Q: What are the sequences?

A: The target is a DUF1934 domain-containing protein from Halobacteroidaceae, possibly just one domain of it: MTKEVSIKITGKQKNGTEETEINNHTKGKFYNKQGTYYLRYQEEAKGLKGVNTTLKIEDNQVTLIRQGKVRTIQEFMPQTKTKFDYKTPYGRLELEIEVEILNVNIGSRAGEINLKYQLYDKQGLIGTNWLNIVYKEE

The starting binder is a nanobody, numbered sequentially rather than by an antibody scheme: QVQLVESGGGLVQSGDSLRLSCTASGRVFLLASIGWYRQAPGKRRELVADILFDGITNYADSVKGRFTISRDNTKDTVYLQMNSLKPEDTAVYYCNAEGLIIPVQYWGKGTQVTVSS

In silico complex, binder last:
């Protein structure tokens, strides 16, 4: 069954000594399909307008899926470097994820995902990202 | 270190043209939507023009037809070509970047544009 949820998203990015943060509150859907949990919401940022984000949540893995004018599949797996590509009008960017922290607490009425990872391209480290997502039923 | 550096501001006469440049240090440019904002004394900061990650451009009504935004990814630079400048265009112009992976905001320090009659 699909539940309506409120979602608080905190994103941080550190590049060198600069650290910036964004906080969003939105609404979305939470559902369970054969023991796998899904959290789905629409992106509100200017550059992501019309993009849907789905978090596929497993015991020790989160997959972030973006659909719309941005289409990516980002796999977050501890102790495993994963790759994704990002297609632009100017070319294709190949990126690599290295997870430092993945904490997942999923309940039927509320839950939290806490994620810290480094992002790399072919030339090296781009930056460090944090993503904290909290949902609550209604 | 992520920095957005504006250049090209200055003092010009009404009817003149200027080209502003915003160059990104670090690799944030490829993963961002870039825009120009301006703030005149006593006024709020307002969007002038942006060029989104996918190449779509938007303009404030007050500059449409006079200003053109463009993006050169080989130089990590966004340009604002400002034609037919008016005294009302006098402001500090700021470059802004919005991340695409995590949509955090980065701001430049600004460049002054002054248009005399």
């Amino acid at each position: 069954m699909t539940k309506e949820v409120s979602i608080k998203i905190t994103g941080k990015q550190k590049n060198g000594t600069e650290e910036t943060e964004i906080n969003n509150h939105t609404k979305g859907k939470f559902y369970n399909k054969q023991g796998t949990y899904y959290l789905r919401y629409q992106e509100e940022a200017k550059g992501l307008k019309g993009v849907n984000t789905t978090l596929k949540i497993e015991d020790n893995q989160v997959t972030l899926i973006r659909q719309g004018k941005v289409r990516t599949i980002q796999e977050f797996m501890p102790q495993t470097k994963t790759k994704f590509d990002y297609k632009t009008p100017y070319g294709r960017l190949e990126l690599e994820i290295e997870v430092e922290i993945l904490n997942v607490n999923i309940g039927s009425r509320a839950g939290e995902i806490n994620l810290k990872y480094q992002l790399y391209d072919k030339q090296g480290l781009i930056g460090t990202n944090w993503l904290n997502i909290v949902y609550k039923e209604e | 270190q992520v920095q957005l550096v504006e250049s090209g501001g200055g003092l010009v006469q009404s009817g003149d043209s200027l080209r502003l440049s915003c160059t990104a240090s670090g690799r944030v440019f490829l993963l961002a939507s870039i825009g120009w904002y301006r703030q005149a004394p006593g006024k709020r900061r307002e969007l002038v023009a942006d060029i989104l990650f996918d190449g779509i451009t938007n303009y404030a009504d007050s500059v449409k037809g006079r200003f053109t935004i463009s993006r050169d990814n080989t130089k990590d630079t966004v340009y604002l070509q400002m034609n037919s400048l008016k005294p009302e265009d006098t402001a500090v112009y700021y470059c802004n970047a919005e991340g695409l992976i995590i949509p955090v905001q980065y701001w430049g320090k600004g460049t002054q544009v002054t248009v005399s009659s």

Every structure and binding outcome here comes from computation, not measurement.

Q: Where is the site?

A: It spans target strands carrying Q13, I22, R66, Y86, L93 and N129, and loops around K46, K69, Y90 and D121. The binder meets it with all three CDR loops and some framework residues. Each design is compared with the baseline, the best so far.

Q: True or false: L30I+V104L is predicted to weaken binding.

A: True. In CDR1, I30 trades the target's L93 for I126. In CDR3, L104 reaches the target's G11 and K12 but leaves T20 and E21. Both stay hydrophobic, so shape may be the problem, though neither is tested alone.

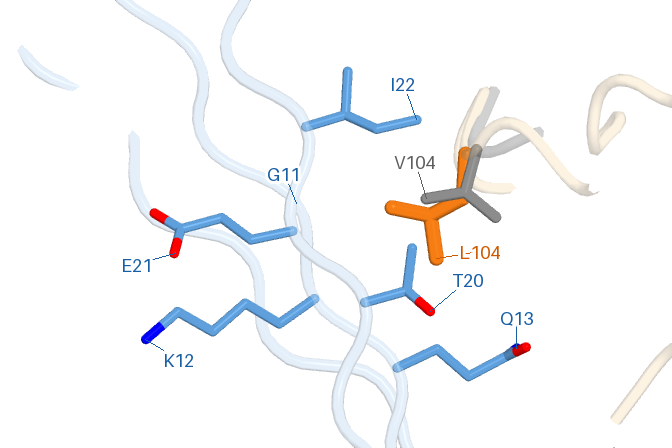
V104L near target G11, Q13, T20 and I22, with the old side chain gray, the new one orange and target residues blue. Each close-up shows one of several predicted models, with close polar atoms joined by dashes; the description keeps to bonds found in a majority of the models.

Q: Does F53D+I101V make the modelled association less stable?

A: Yes, and the pose shifts. In CDR2, F53 lies against the target's Y86 and T88, whereas D53 meets P89 instead. V101 in CDR3 keeps its backbone hydrogen bond to the target's R66 and adds L119. Replacing a nonpolar ring with a charge is the likelier cost.

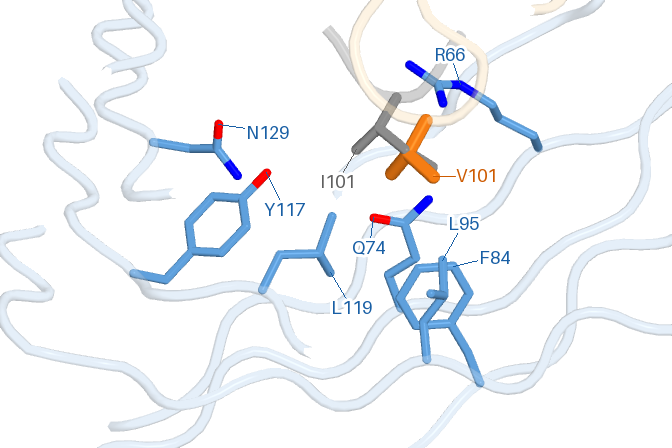
I101V near target R66, F84 and L119.

Q: Would I101W+Y106N be expected to bind less well than the baseline?

A: Yes, and no reliable pose emerges. Tryptophan may crowd the space by the target's R66 and F84, while asparagine may be too short to reproduce Y106's hydrogen bonds to the target's Q13 and N15.

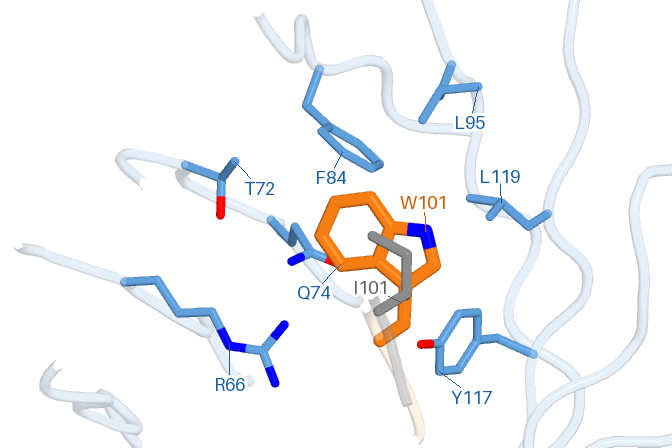
I101W near target R66, F84 and Y117.

Q: True or false: I102E+V104P lowers predicted affinity.

A: True, sharply, and the binder's placement is uncertain. Glutamate puts a charge where I102 rests against the target's G11 and N129. Proline restricts the backbone where V104 covers the target's Q13 and T20 to I22. Either could unsettle CDR3.

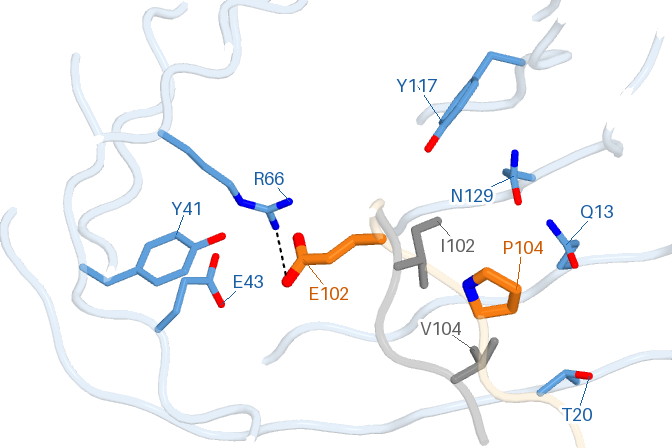
I102E+V104P near target Q13, T20, R66 and N129.

Q: Does L100R destabilize the computed complex?

A: Yes, leaving no dependable pose. L100 in CDR3 touches the target's Y86 and hydrogen-bonds through its backbone to R66. A long, positive side chain probably suits neither that nonpolar contact nor the neighboring arginine.

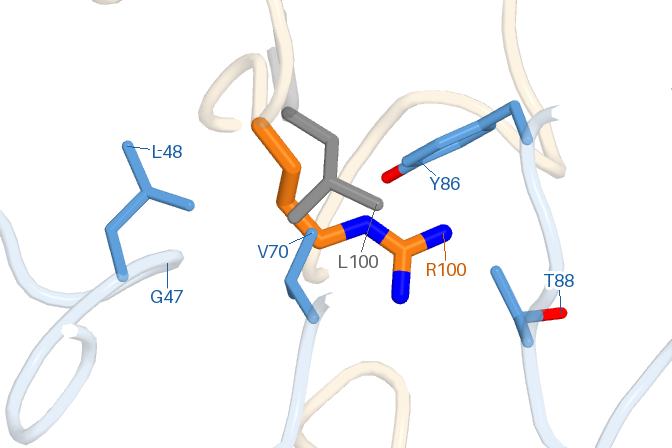
L100R near target L48, V70 and Y86.

Q: Would L52P+G55R bind less well in the prediction?

A: No, about as well. Both CDR2 positions start at the fringe: L52 grazes the target's K46 and K69, and G55 grazes Y90. P52 only brushes Y90, while R55 lies against it and forms a hydrogen bond. Other contacts come and go, with no net gain, so the baseline stays.

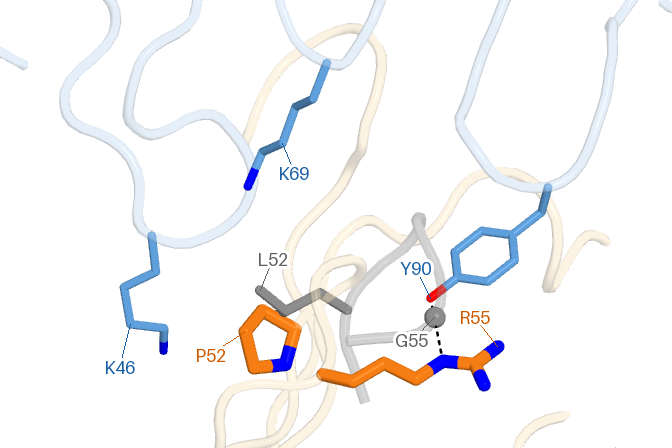
L52P+G55R near target K46, K69 and Y90.

Q: True or false: L30P+D50G makes a weaker binder in the model.

A: True, much weaker, with no trustworthy pose. Glycine removes the salt bridge from D50 in CDR2 to the target's K46. Proline replaces the leucine touching the target's L93 and may distort CDR1. Their costs cannot be separated here.

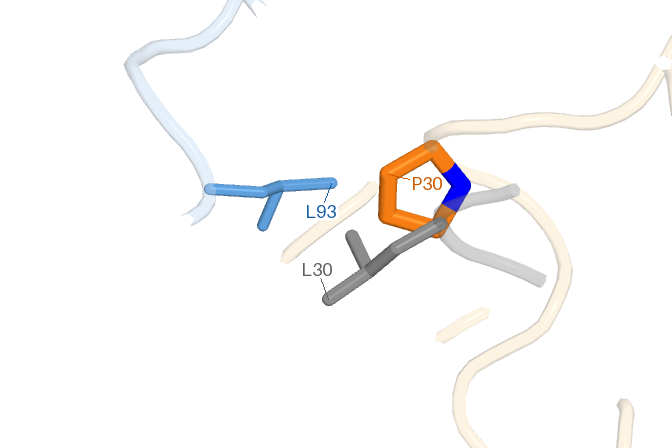
L30P near target L93, with the variant laid onto the earlier design's pose.

Q: Does L30D+L52F reduce the association's predicted stability?

A: Yes, greatly, and the pose is unresolved. Aspartate brings a charge to the target's hydrophobic L93, which is probably unfavorable. Phenylalanine also adds bulk near the target's K46 and K69, where L52 makes only glancing contact.

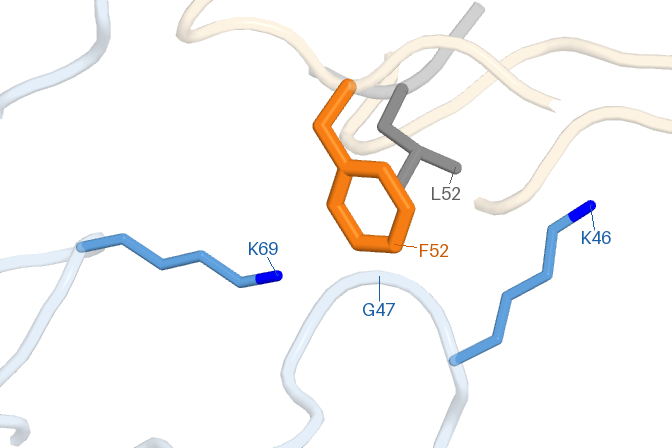
L52F near target K46, G47 and K69.

Q: Would R27K be expected to hold the target less well?

A: Yes. In CDR1, lysine keeps the salt bridge to the target's D121 and touches I126, but loses arginine's contact with Q123 and hydrogen bonds to the G124 and L125 backbone. Charge alone seems insufficient, since arginine's broad tip can engage several partners at once.

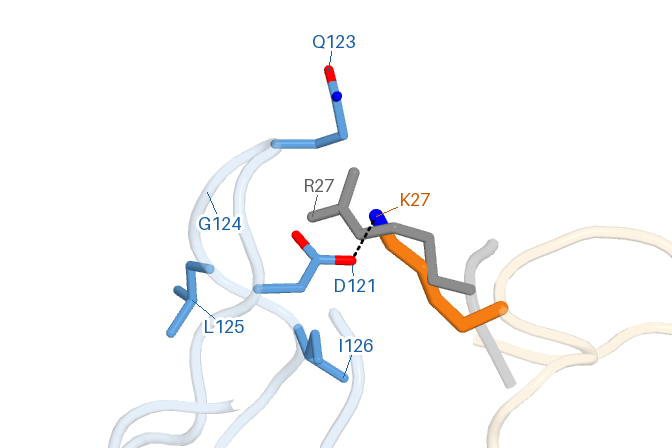
R27K near target D121, G124, L125 and I126.

Q: True or false: F29L+I102L weakens computed binding.

A: False, it strengthens it, and this becomes the baseline. Neither residue at CDR1 position 29 makes steady contact, and L102 meets the target's G11 and N129 just as I102 does. Nearby, the binder's V28 gains the target's Q13 and N15, and R27 gains I126. The loops may settle better, but the substituted residues' own contacts don't explain the gain.

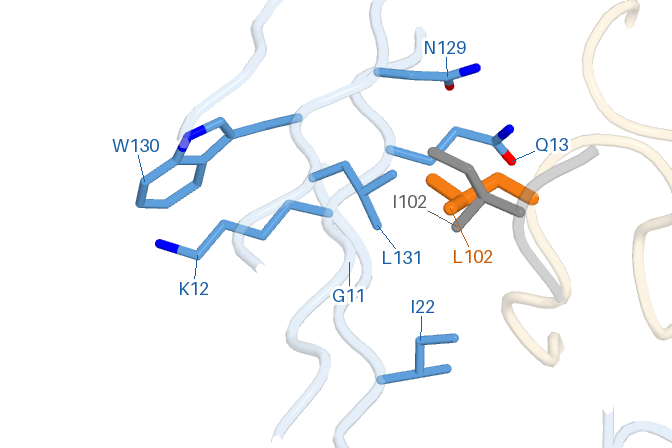
I102L near target G11, K12 and N129.

Q: Does F53I make the modelled complex less stable?

A: No, more stable, and it is carried forward. In this baseline F53 touches only the target's V70, while I53 nestles among K69, V70, T88 and Y90. A compact, branched hydrophobe apparently fits better than a ring. The backbone of the binder's Q1 also gains a hydrogen bond to the target's L125, as do S25 and G26 to Q123.

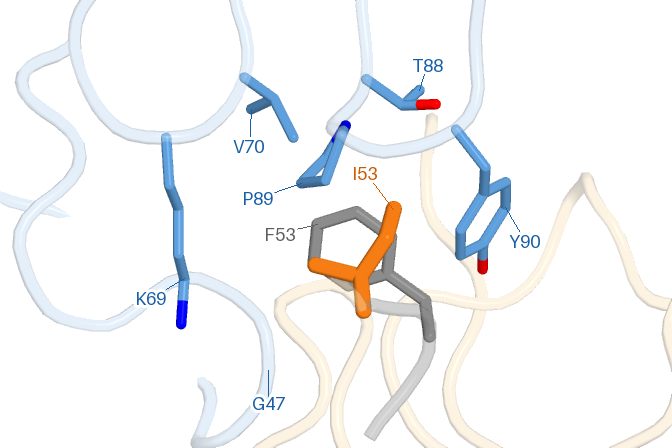
F53I near target K69, V70, T88 and Y90.

Q: Would D54Q+L100Y be predicted to bind less well than this baseline?

A: Yes, far less well. Q54 in CDR2 gives up the salt bridge to the target's K69 for a hydrogen bond to the G47 backbone. Y100 keeps the target's R66 and Y86 and adds L48, V70 and T72, but the pose shifts and the binder's Q1 and S25 lose their backbone hydrogen bonds. The lost charge, the added bulk or both may outweigh the new contacts.

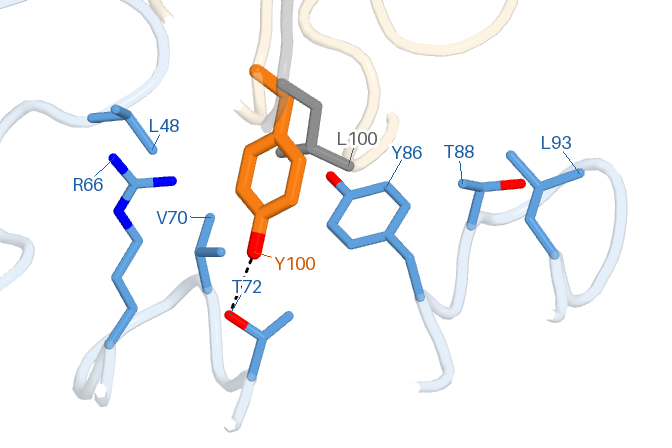
L100Y near target L48, R66, T72 and Y86.

Q: True or false: R27T+P103I lowers expected affinity.

A: True. T27 has no steady contact, so the salt bridge to the target's D121 goes, along with the neighboring backbone hydrogen bonds from Q1, S25 and G26. In CDR3, I103 keeps the target's A45 and exchanges I22 for L48. Losing arginine is the more plausible cause.

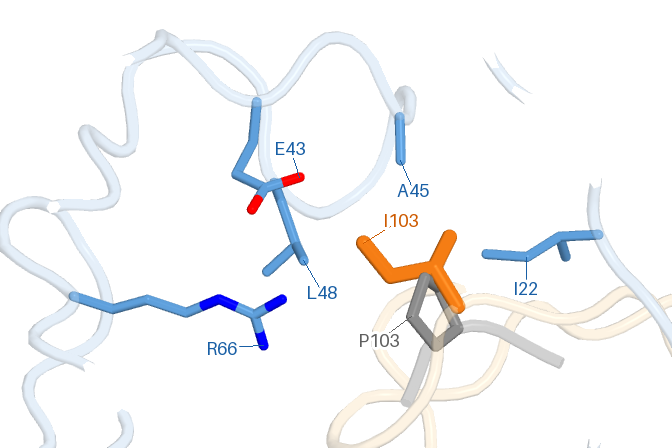
P103I near target I22, A45 and L48.

Q: Does R27I alone loosen the predicted association?

A: Yes, considerably. Isoleucine makes no lasting contact with the target's D121 loop, and the same neighboring hydrogen bonds disappear. This supports arginine as an anchor for that edge of the interface.

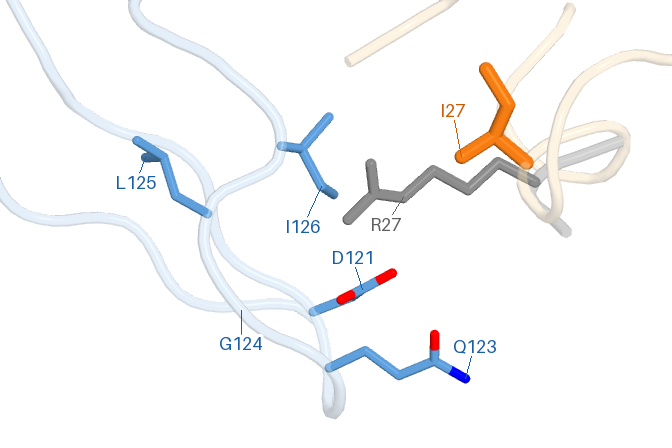
R27I near target D121, Q123 and G124.

Q: Would L30P alone bind less well in the model?

A: Yes, much less well. L30 now lies against the target's L95 and I126, whereas P30 reaches only L93. Again Q1, S25 and G26 lose their backbone hydrogen bonds, suggesting that proline disturbs CDR1's seating as well as shrinking a hydrophobic contact.

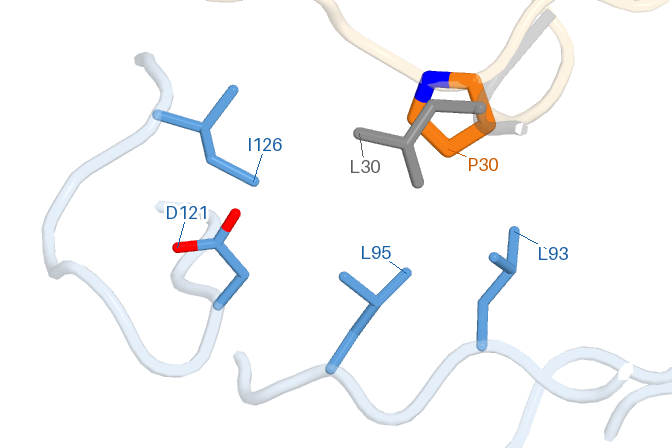
L30P near target L93, L95 and I126.

Q: True or false: A32S+I101V is computed to weaken binding.

A: False, binding improves, giving a new baseline. S32 in CDR1 touches the target's G47 and L48, as alanine does. V101 lets go of the target's L95 but retains R66, Y86 and L119. The binder's E98 gains a hydrogen bond to the target's K46 backbone, and P103 reaches L48. CDR3 may sit more snugly, though neither substitution can take sole credit. The result also points toward F53D as the trouble in the earlier pairing with I101V.

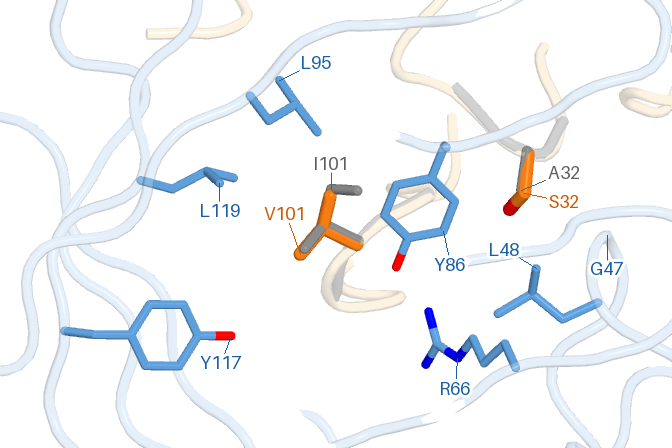
A32S+I101V near target G47, L48, R66, Y86 and L119.

Q: Does L100P make the predicted association less stable?

A: Yes, far less. P100 still touches the target's Y86 but loses V70 and the backbone hydrogen bond to R66. Proline's ring probably forces a different loop shape, and new backbone bonds from V101 and Q105 do not compensate.

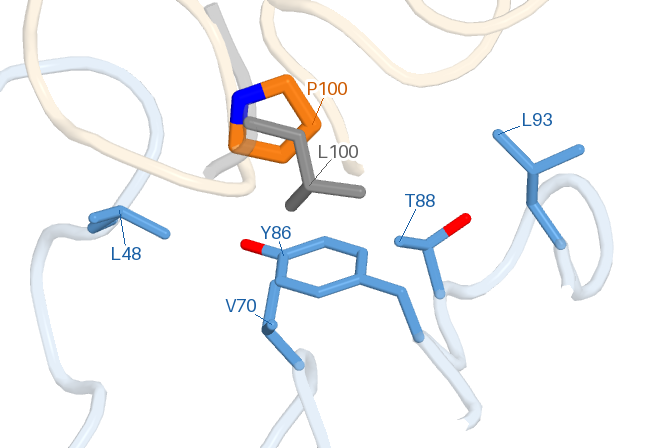
L100P near target V70, Y86 and T88.

Q: Which design is best overall?

A: The one carrying F29L+A32S+F53I+I101V+I102L, with a confidently modelled interface and far better predicted binding than the start: QVQLVESGGGLVQSGDSLRLSCTASGRVLLLSSIGWYRQAPGKRRELVADILIDGITNYADSVKGRFTISRDNTKDTVYLQMNSLKPEDTAVYYCNAEGLVLPVQYWGKGTQVTVSS

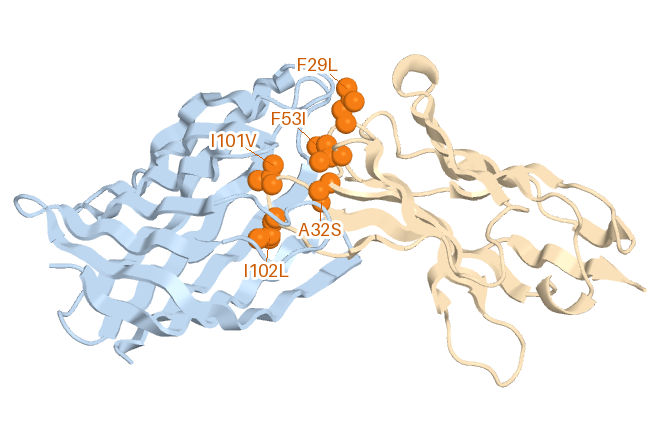
The whole final complex, with the target pale blue, the binder pale orange and side chains that differ from the start as orange spheres.

Q: What does this target want from a binder?

A: The predictions favor medium-sized aliphatic side chains over much of the site. In CDR3, the binder's L100 and V101 cover the target's Y86 while their backbone bonds to R66, and L102, P103 and V104 continue across G11, N129 and I22. Elsewhere, L30 suits the target's L95 and I126, and I53 suits V70, T88 and Y90.

Around these, the models favor arginine at binder position 27 for the target's D121 loop. They also retain D50 and D54 opposite the target's K46 and K69, E98 at the K46 and G47 backbone, and Y106 at Q13, although none of these four is tested alone.

The predictions argue against proline at 30 or 100, arginine at 100, and even lysine in place of R27. Less certainly, because the evidence comes from paired substitutions, they disfavor acidic residues at 30, 53 or 102, proline at 104, and large aromatics at 100 or 101.